The target is a VanZ family protein from Halomicroarcula.

Target sequence: MPSQEATADARWRRVLTVGVVLLVGSLVPSPFDRHEAFDTYGPDKWLHFVGHVAFAVTLADAFAADGTANPISGGGALCGSVLLGLAVGYLQQYVPGRVPERADLVAGVLGSMLGVGWWYRSTE

Starting minibinder sequence: SWYHELTSALIEYLVVGRGDNAAAAMIADAEENGEPGAEEAEEILAALDDRLDELEDILFSILAA

Co-folded model of the target and the binder:
Amino acid sequence: MPSQEATADARWRRVLTVGVVLLVGSLVPSPFDRHEAFDTYGPDKWLHFVGHVAFAVTLADAFAADGTANPISGGGALCGSVLLGLAVGYLQQYVPGRVPERADLVAGVLGSMLGVGWWYRSTE
Amino acid sequence: SWYHELTSALIEYLVVGRGDNAAAAMIADAEENGEPGAEEAEEILAALDDRLDELEDILFSILAA
């Protein structure tokens, strides 16, 4: 009765869900477009920050469920989340009404670092 | 407040997902040791699984809006 693959499949499904939400949420043109960076600064950065926290933690959990050692699970999750953020920034140049911003990448990196840091703490 | 709804749902999805992982680990440990008490953890796991399904629907509903 091996259910480890089923458990890991459920965690990888959650990685996919969070990843899709972050990707689509970051690329969808805002119906509340603002010309001022201040008006879009908080909500946009919050989505990048929160999304990357969620993605990094979920990815680390999925790696760990596959039996990957904890340092590698956290490191891989950090790298994977940062890479996703870079991919989102690249794709934003093709979305009408979206402009890639370095602050979005910074928010994503900070979220990824917080998520992995929290994940390491919770696994000790 | 599309961003608020999405980020709030993402935060809950993360937290509930971490709780689901913990409940699953409790069940696995109890089964390995043959301890009673896994029944309560199984009820919690089932509730968390239900909430995760709801949150997935909420997340994709917000994205489709």

All structures and outcomes here are computed predictions, not measurements.

## Candidate 1

Does the L14Y, L59Q variant retain less affinity for the target than the starting design?

Result: Yes, it is predicted to retain far less. In the starting binder, L14 (helix 1) nestles against target A54, V57 and W118, and L59 (helix 2) against target V21. The variant cannot be placed reliably, but a bulkier ring and a polar amide may both suit these greasy sites poorly.

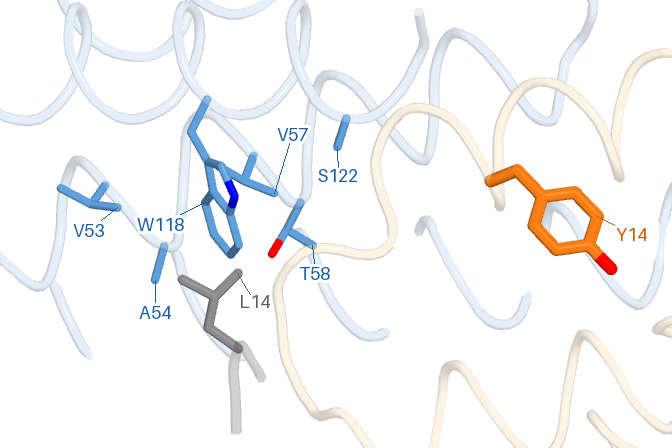
L14Y overlaid on the earlier pose near target A54, V57 and W118, with the old side chain gray, the new one orange and target residues blue. In every panel, a dashed line is a polar contact in that particular model; some don't hold up in repeat predictions, and the text doesn't count them.

## Candidate 2

Would ordering Y13F, F60G and L63A give me a better binder than I have now?

Result: No, a much worse one is predicted. Binder Y13 lies along target R14, T17 and V18, while F60 and L63 together cover target T17, V20, V21 and V24. No dependable pose emerges. Stripping two large hydrophobic side chains probably costs packing, and glycine may weaken helix 2.

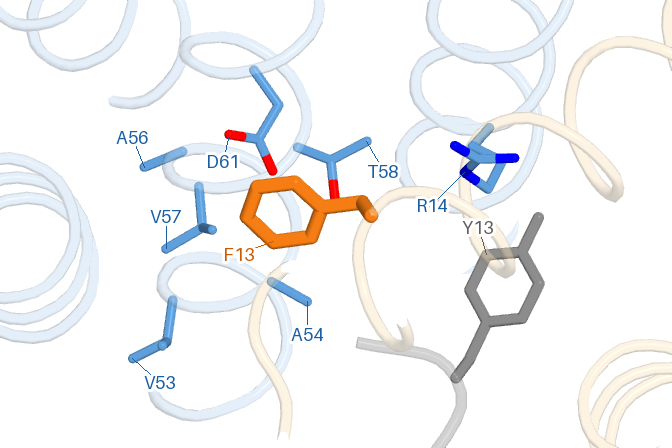
Y13F overlaid on the earlier pose, with target R14, V57 and D61.

## Candidate 3

L6I with N21W: good idea or bad idea for binding?

Result: Bad idea; predicted binding drops. Binder I6 keeps leucine's contact with target V21 but loses L47. Binder N21 hydrogen-bonds to target R11, R14 and D61, whereas tryptophan keeps only the D61 bond and leans on S122 and T123. New salt bridges elsewhere to both arginines apparently fail to compensate.

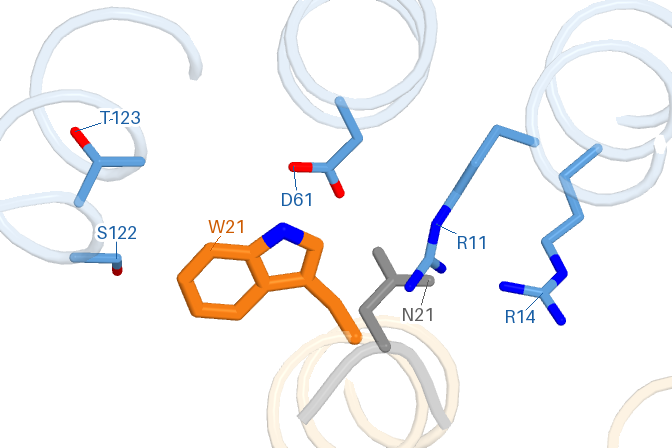
N21W with target R11, R14, D61, S122 and T123.

## Candidate 4

What is the expected binding outcome of W2N with R18V?

Result: Probably greatly diminished binding. Binder W2 covers target G25. Binder R18 rests on target V57 and W118, forms a salt bridge with D61 and hydrogen-bonds to S122. The variant's placement is uncertain, but valine cannot make those polar links, and asparagine offers far less surface than tryptophan.

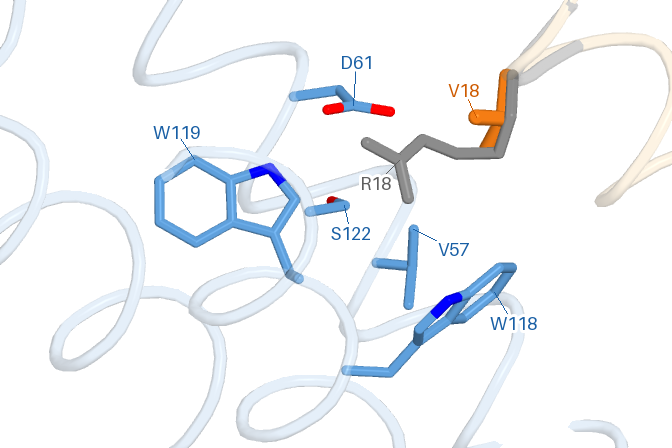
R18V overlaid on the earlier pose, with target V57, D61, W118 and S122.

## Candidate 5

How would you characterise the impact of Y3P, L14T and L59R on the bound state?

Result: The modelled bound state is strongly destabilised. Binder Y3 originally meets target P43, D44 and L47, while L14 and L59 occupy hydrophobic sites. With no trustworthy pose, causes are guesses: proline may disturb helix 1, threonine is small and polar, and arginine puts charge beside target V21.

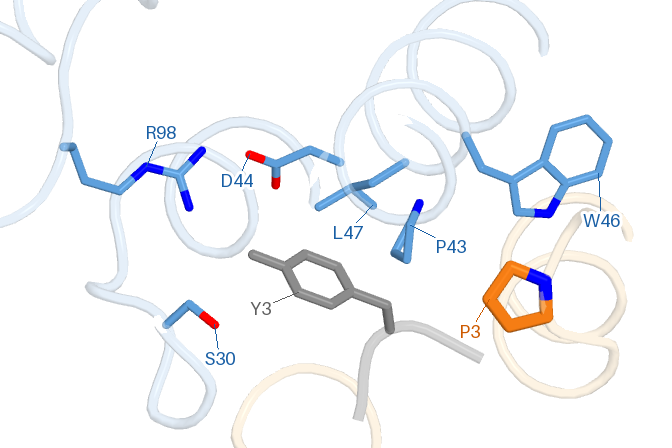
Y3P overlaid on the earlier pose, with target P43, D44 and L47.

## Candidate 6

Does the D20N, A25D variant hold on to the target more tightly?

Result: Seemingly yes, by prediction, and both mutations are carried forward. Binder position 20 only grazes target R14 before and after. A25 has no lasting contact, but aspartate there forms a salt bridge with target R11, and binder T7 gains a hydrogen bond to target W46. The charge pairing plausibly helps, though it is not tested alone.

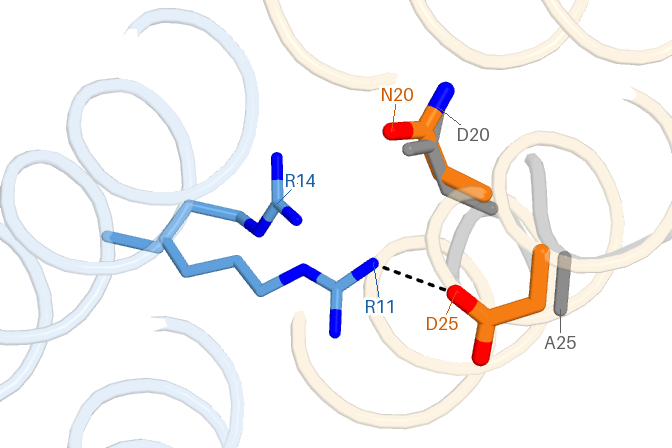
D20N and A25D with target R11 and R14.

## Candidate 7

Does the Y3F, F60A variant retain less affinity than the best design so far?

Result: Yes, it is predicted to retain less. Binder Y3 now hydrogen-bonds to target R98; phenylalanine loses that bond but keeps P43 and L47 and adds S30 and D44. Alanine at binder position 60 no longer reaches target T17 and V20, and this lost hydrophobic cover may be the greater cost.

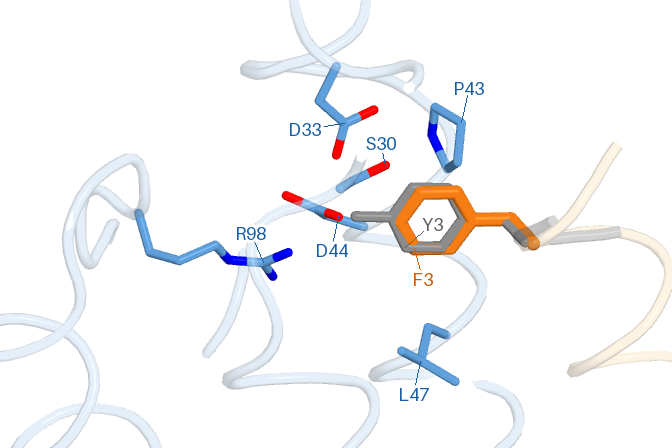
Y3F with target S30, P43, D44, L47 and R98.

## Candidate 8

Would ordering N20W, N21W and L63H give me a better binder?

Result: No, the prediction is a far worse binder. Binder W20 spreads over target T7, A10 and R14, but W21 gives up asparagine's hydrogen bonds, and H63 keeps target V24 while losing V21. The salt bridge from binder D25 to target R11 also disappears. Added bulk seems a poor substitute for matched polar groups.

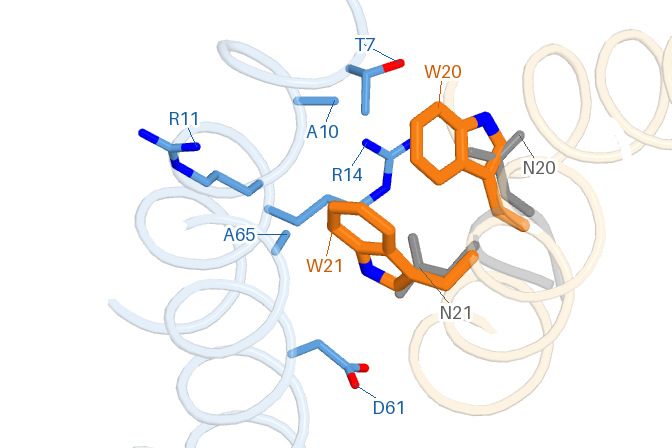
N20W and N21W with target T7, A10, R11, R14, D61 and A65.

## Candidate 9

R18H with E56A: good idea or bad idea for binding?

Result: Bad idea; modelled binding drops sharply. Binder H18 still touches target V57 and W118 and hydrogen-bonds to D61 and S122, but arginine's salt bridge is gone, as expected for a mostly neutral ring. E56A removes another salt bridge, to target R13. Either lost charge pair could matter.

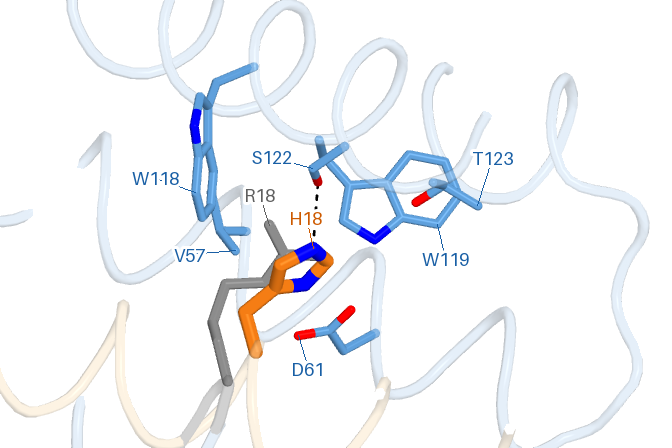
R18H with target V57, D61, W118, W119 and S122.

## Candidate 10

What is the expected binding outcome of L6F, R18N and L63R?

Result: Probably much weaker binding. Binder L6 sits between target V21 and L47, and L63 against V21 and V24. The variant has no reliable pose. Phenylalanine may crowd the first site, arginine brings charge to the second, and asparagine at 18 cannot form the salt bridge with target D61.

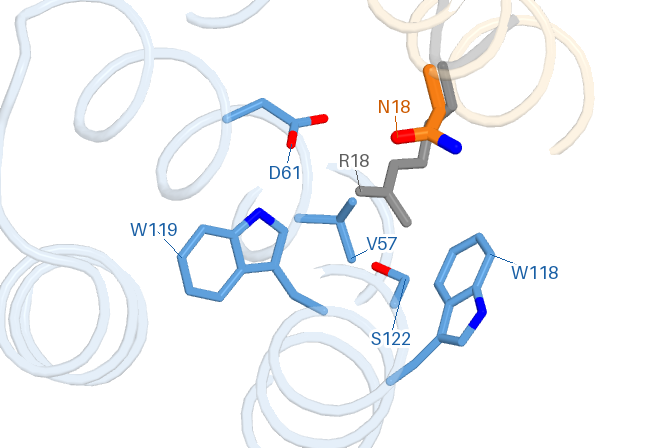
R18N overlaid on the earlier pose, with target D61, W118 and S122.

## Candidate 11

How would you characterise the impact of Y3M, N21K and D25Q on the bound state?

Result: It is predicted to be greatly destabilised. Binder M3 keeps target P43 and adds D44, but loses L47 and R98. Binder K21 pairs with target D61 yet abandons R11 and R14, and Q25 loses the R11 salt bridge. A more positive binder surface probably suits these target arginines badly.

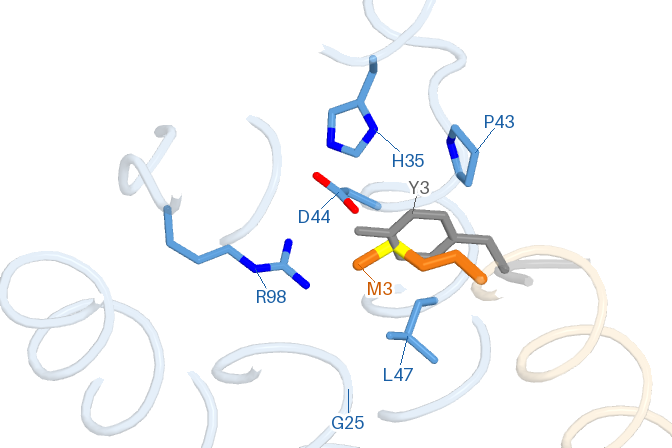
Y3M with target P43, D44, L47 and R98.

## Candidate 12

Does the I11W, R18H, E31Q variant hold on to the target more tightly?

Result: Seemingly not; its predicted grip loosens greatly. Binder W11 meets only target V50, as isoleucine does, and Q31 loses glutamate's contact with target M1. Binder H18 again hydrogen-bonds to target D61 and S122 without a salt bridge. That recurring loss points to arginine's importance without proving it.

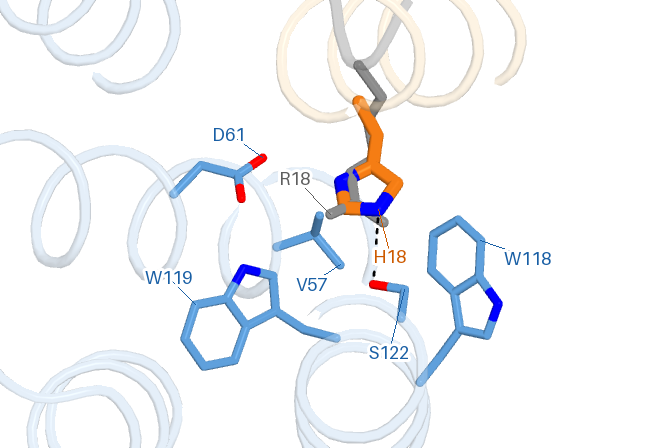
R18H with target V57, D61, W118 and S122.

## Candidate 13

Does the L14I, A24Y, E56Q variant retain less affinity than the best design so far?

Result: No, predicted affinity is about the same, and the mutations are not kept. Binder I14 holds target A54 and W118 but loses V57, and Q56 loses the salt bridge to target R13. Where alanine only brushes target R11, binder Y24 reaches M1, P2 and T7 and hydrogen-bonds to the backbone of P2 and Q4. Gains and losses may cancel.

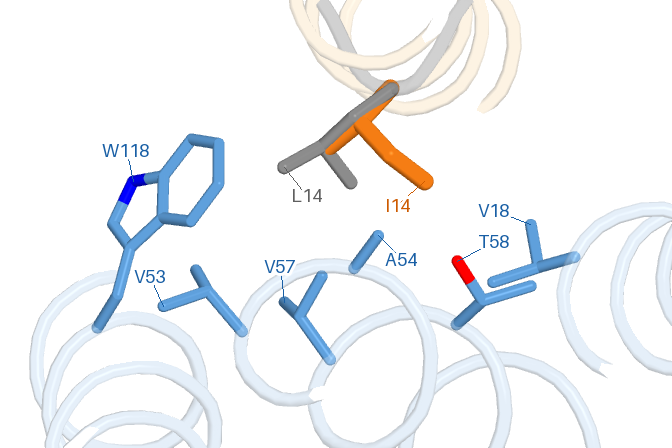
L14I with target A54, V57 and W118.

## Candidate 14

Would ordering Y3F, Y13E and L63Q give me a better binder?

Result: No, a much worse binder is expected. No credible pose shows the new contacts. Y3F removes the hydroxyl that bonds to target R98, while the other mutations put polar groups where binder Y13 covers target T17 and V18 and L63 covers V21 and V24. Those largely nonpolar surfaces probably prefer the originals.

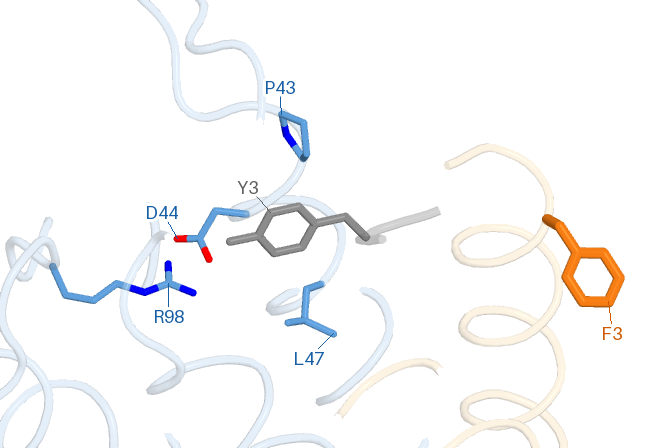
Y3F overlaid on the earlier pose, with target P43, L47 and R98.

## Candidate 15

A23V, A28I and L59M: good idea or bad idea for binding?

Result: Good idea; predicted affinity rises, and all three are carried forward. Binder position 23 stays clear of the target, and M59 preserves leucine's contact with target V21. Unlike alanine, binder I28 reaches target P2, S3 and Q4, while binder I27 and L45 also settle against P2. This added packing at the target's N-terminus may explain the gain.

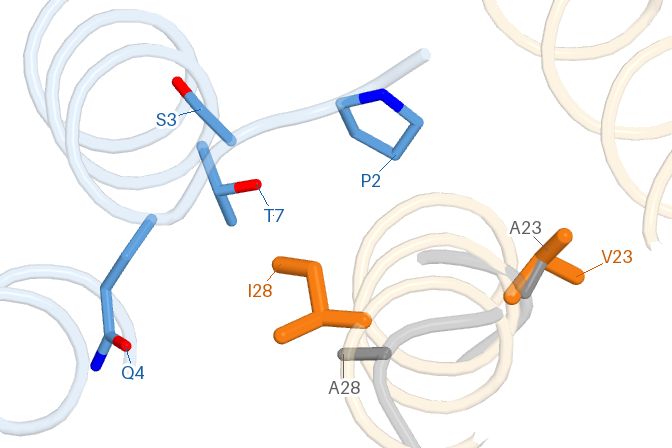
A28I and A23V with target P2, S3, Q4 and T7.

## Candidate 16

What is the expected binding outcome of S1W with E31K?

Result: Probably sharply diminished binding. Binder S1, ahead of helix 1, skims target D39 and P43, whereas tryptophan lies against F32 and P43. Binder K31 touches target M1 just as glutamate does. The contacts do not explain so large a drop.

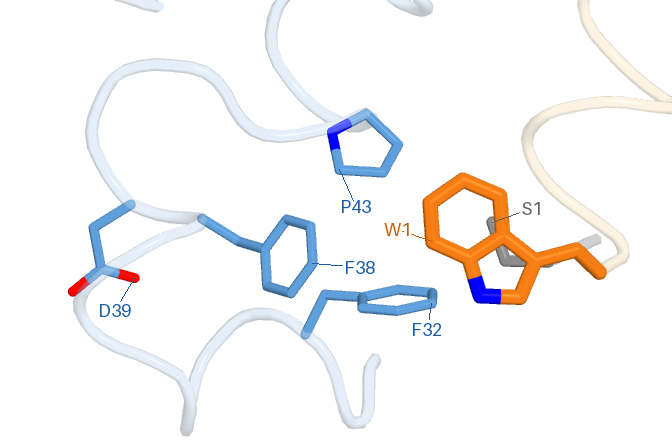
S1W with target F32, D39 and P43.

## Candidate 17

How would you characterise the impact of Y3Q and E31R on the bound state?

Result: The modelled bound state is stabilised, and both mutations are kept. Binder Q3 retains target P43 but gives up L47 and the R98 hydrogen bond, so tyrosine appears dispensable. Binder R31 still touches target M1 and adds a hydrogen bond to the P2 backbone. That bond may help, though neither mutation is tested alone.

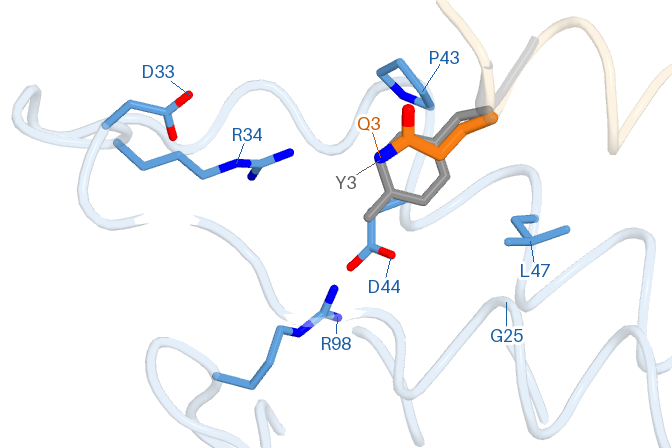
Y3Q with target P43, L47 and R98.

## What this target wants

The best design overall is candidate 17, predicted to bind far better than the start, with a confidently modelled interface. It carries Y3Q, D20N, A23V, A25D, A28I, E31R and L59M.

Final sequence: SWQHELTSALIEYLVVGRGNNAVADMIIDARENGEPGAEEAEEILAALDDRLDELEDIMFSILAA

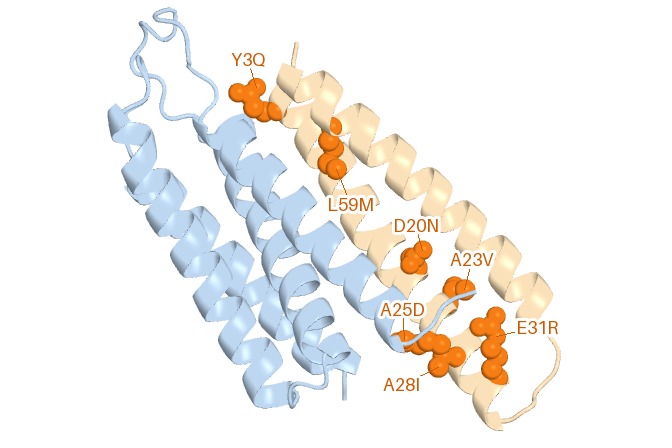
The final complex, with the target pale blue, the binder pale orange and side chains that differ from the start as orange spheres.

Because mutations come in groups, each position's role is inferred. The predictions favor a hydrophobic face on the binder: W2, L6, L10, I11, Y13 and L14 on helix 1, with M59, F60 and L63 on helix 2. These cover the target's stretch from T17 to V28, along with L47, V50, A54, V57 and W118. Similar side chains, such as isoleucine at 14 or methionine at 59, appear tolerated.

Beside that face, they favor matched polar groups: binder R18 pairing with target D61, N21 bonding to target R11, R14 and D61, and D25 pairing with target R11. At the target's N-terminus, they favor hydrophobic binder I27, I28 and L45 around P2, with R31 bonding to its backbone.

The changes to avoid, by these predictions, are shrinking F60, putting polar or charged side chains at binder positions 14, 59 or 63, replacing R18, and putting tryptophan or lysine in place of N21.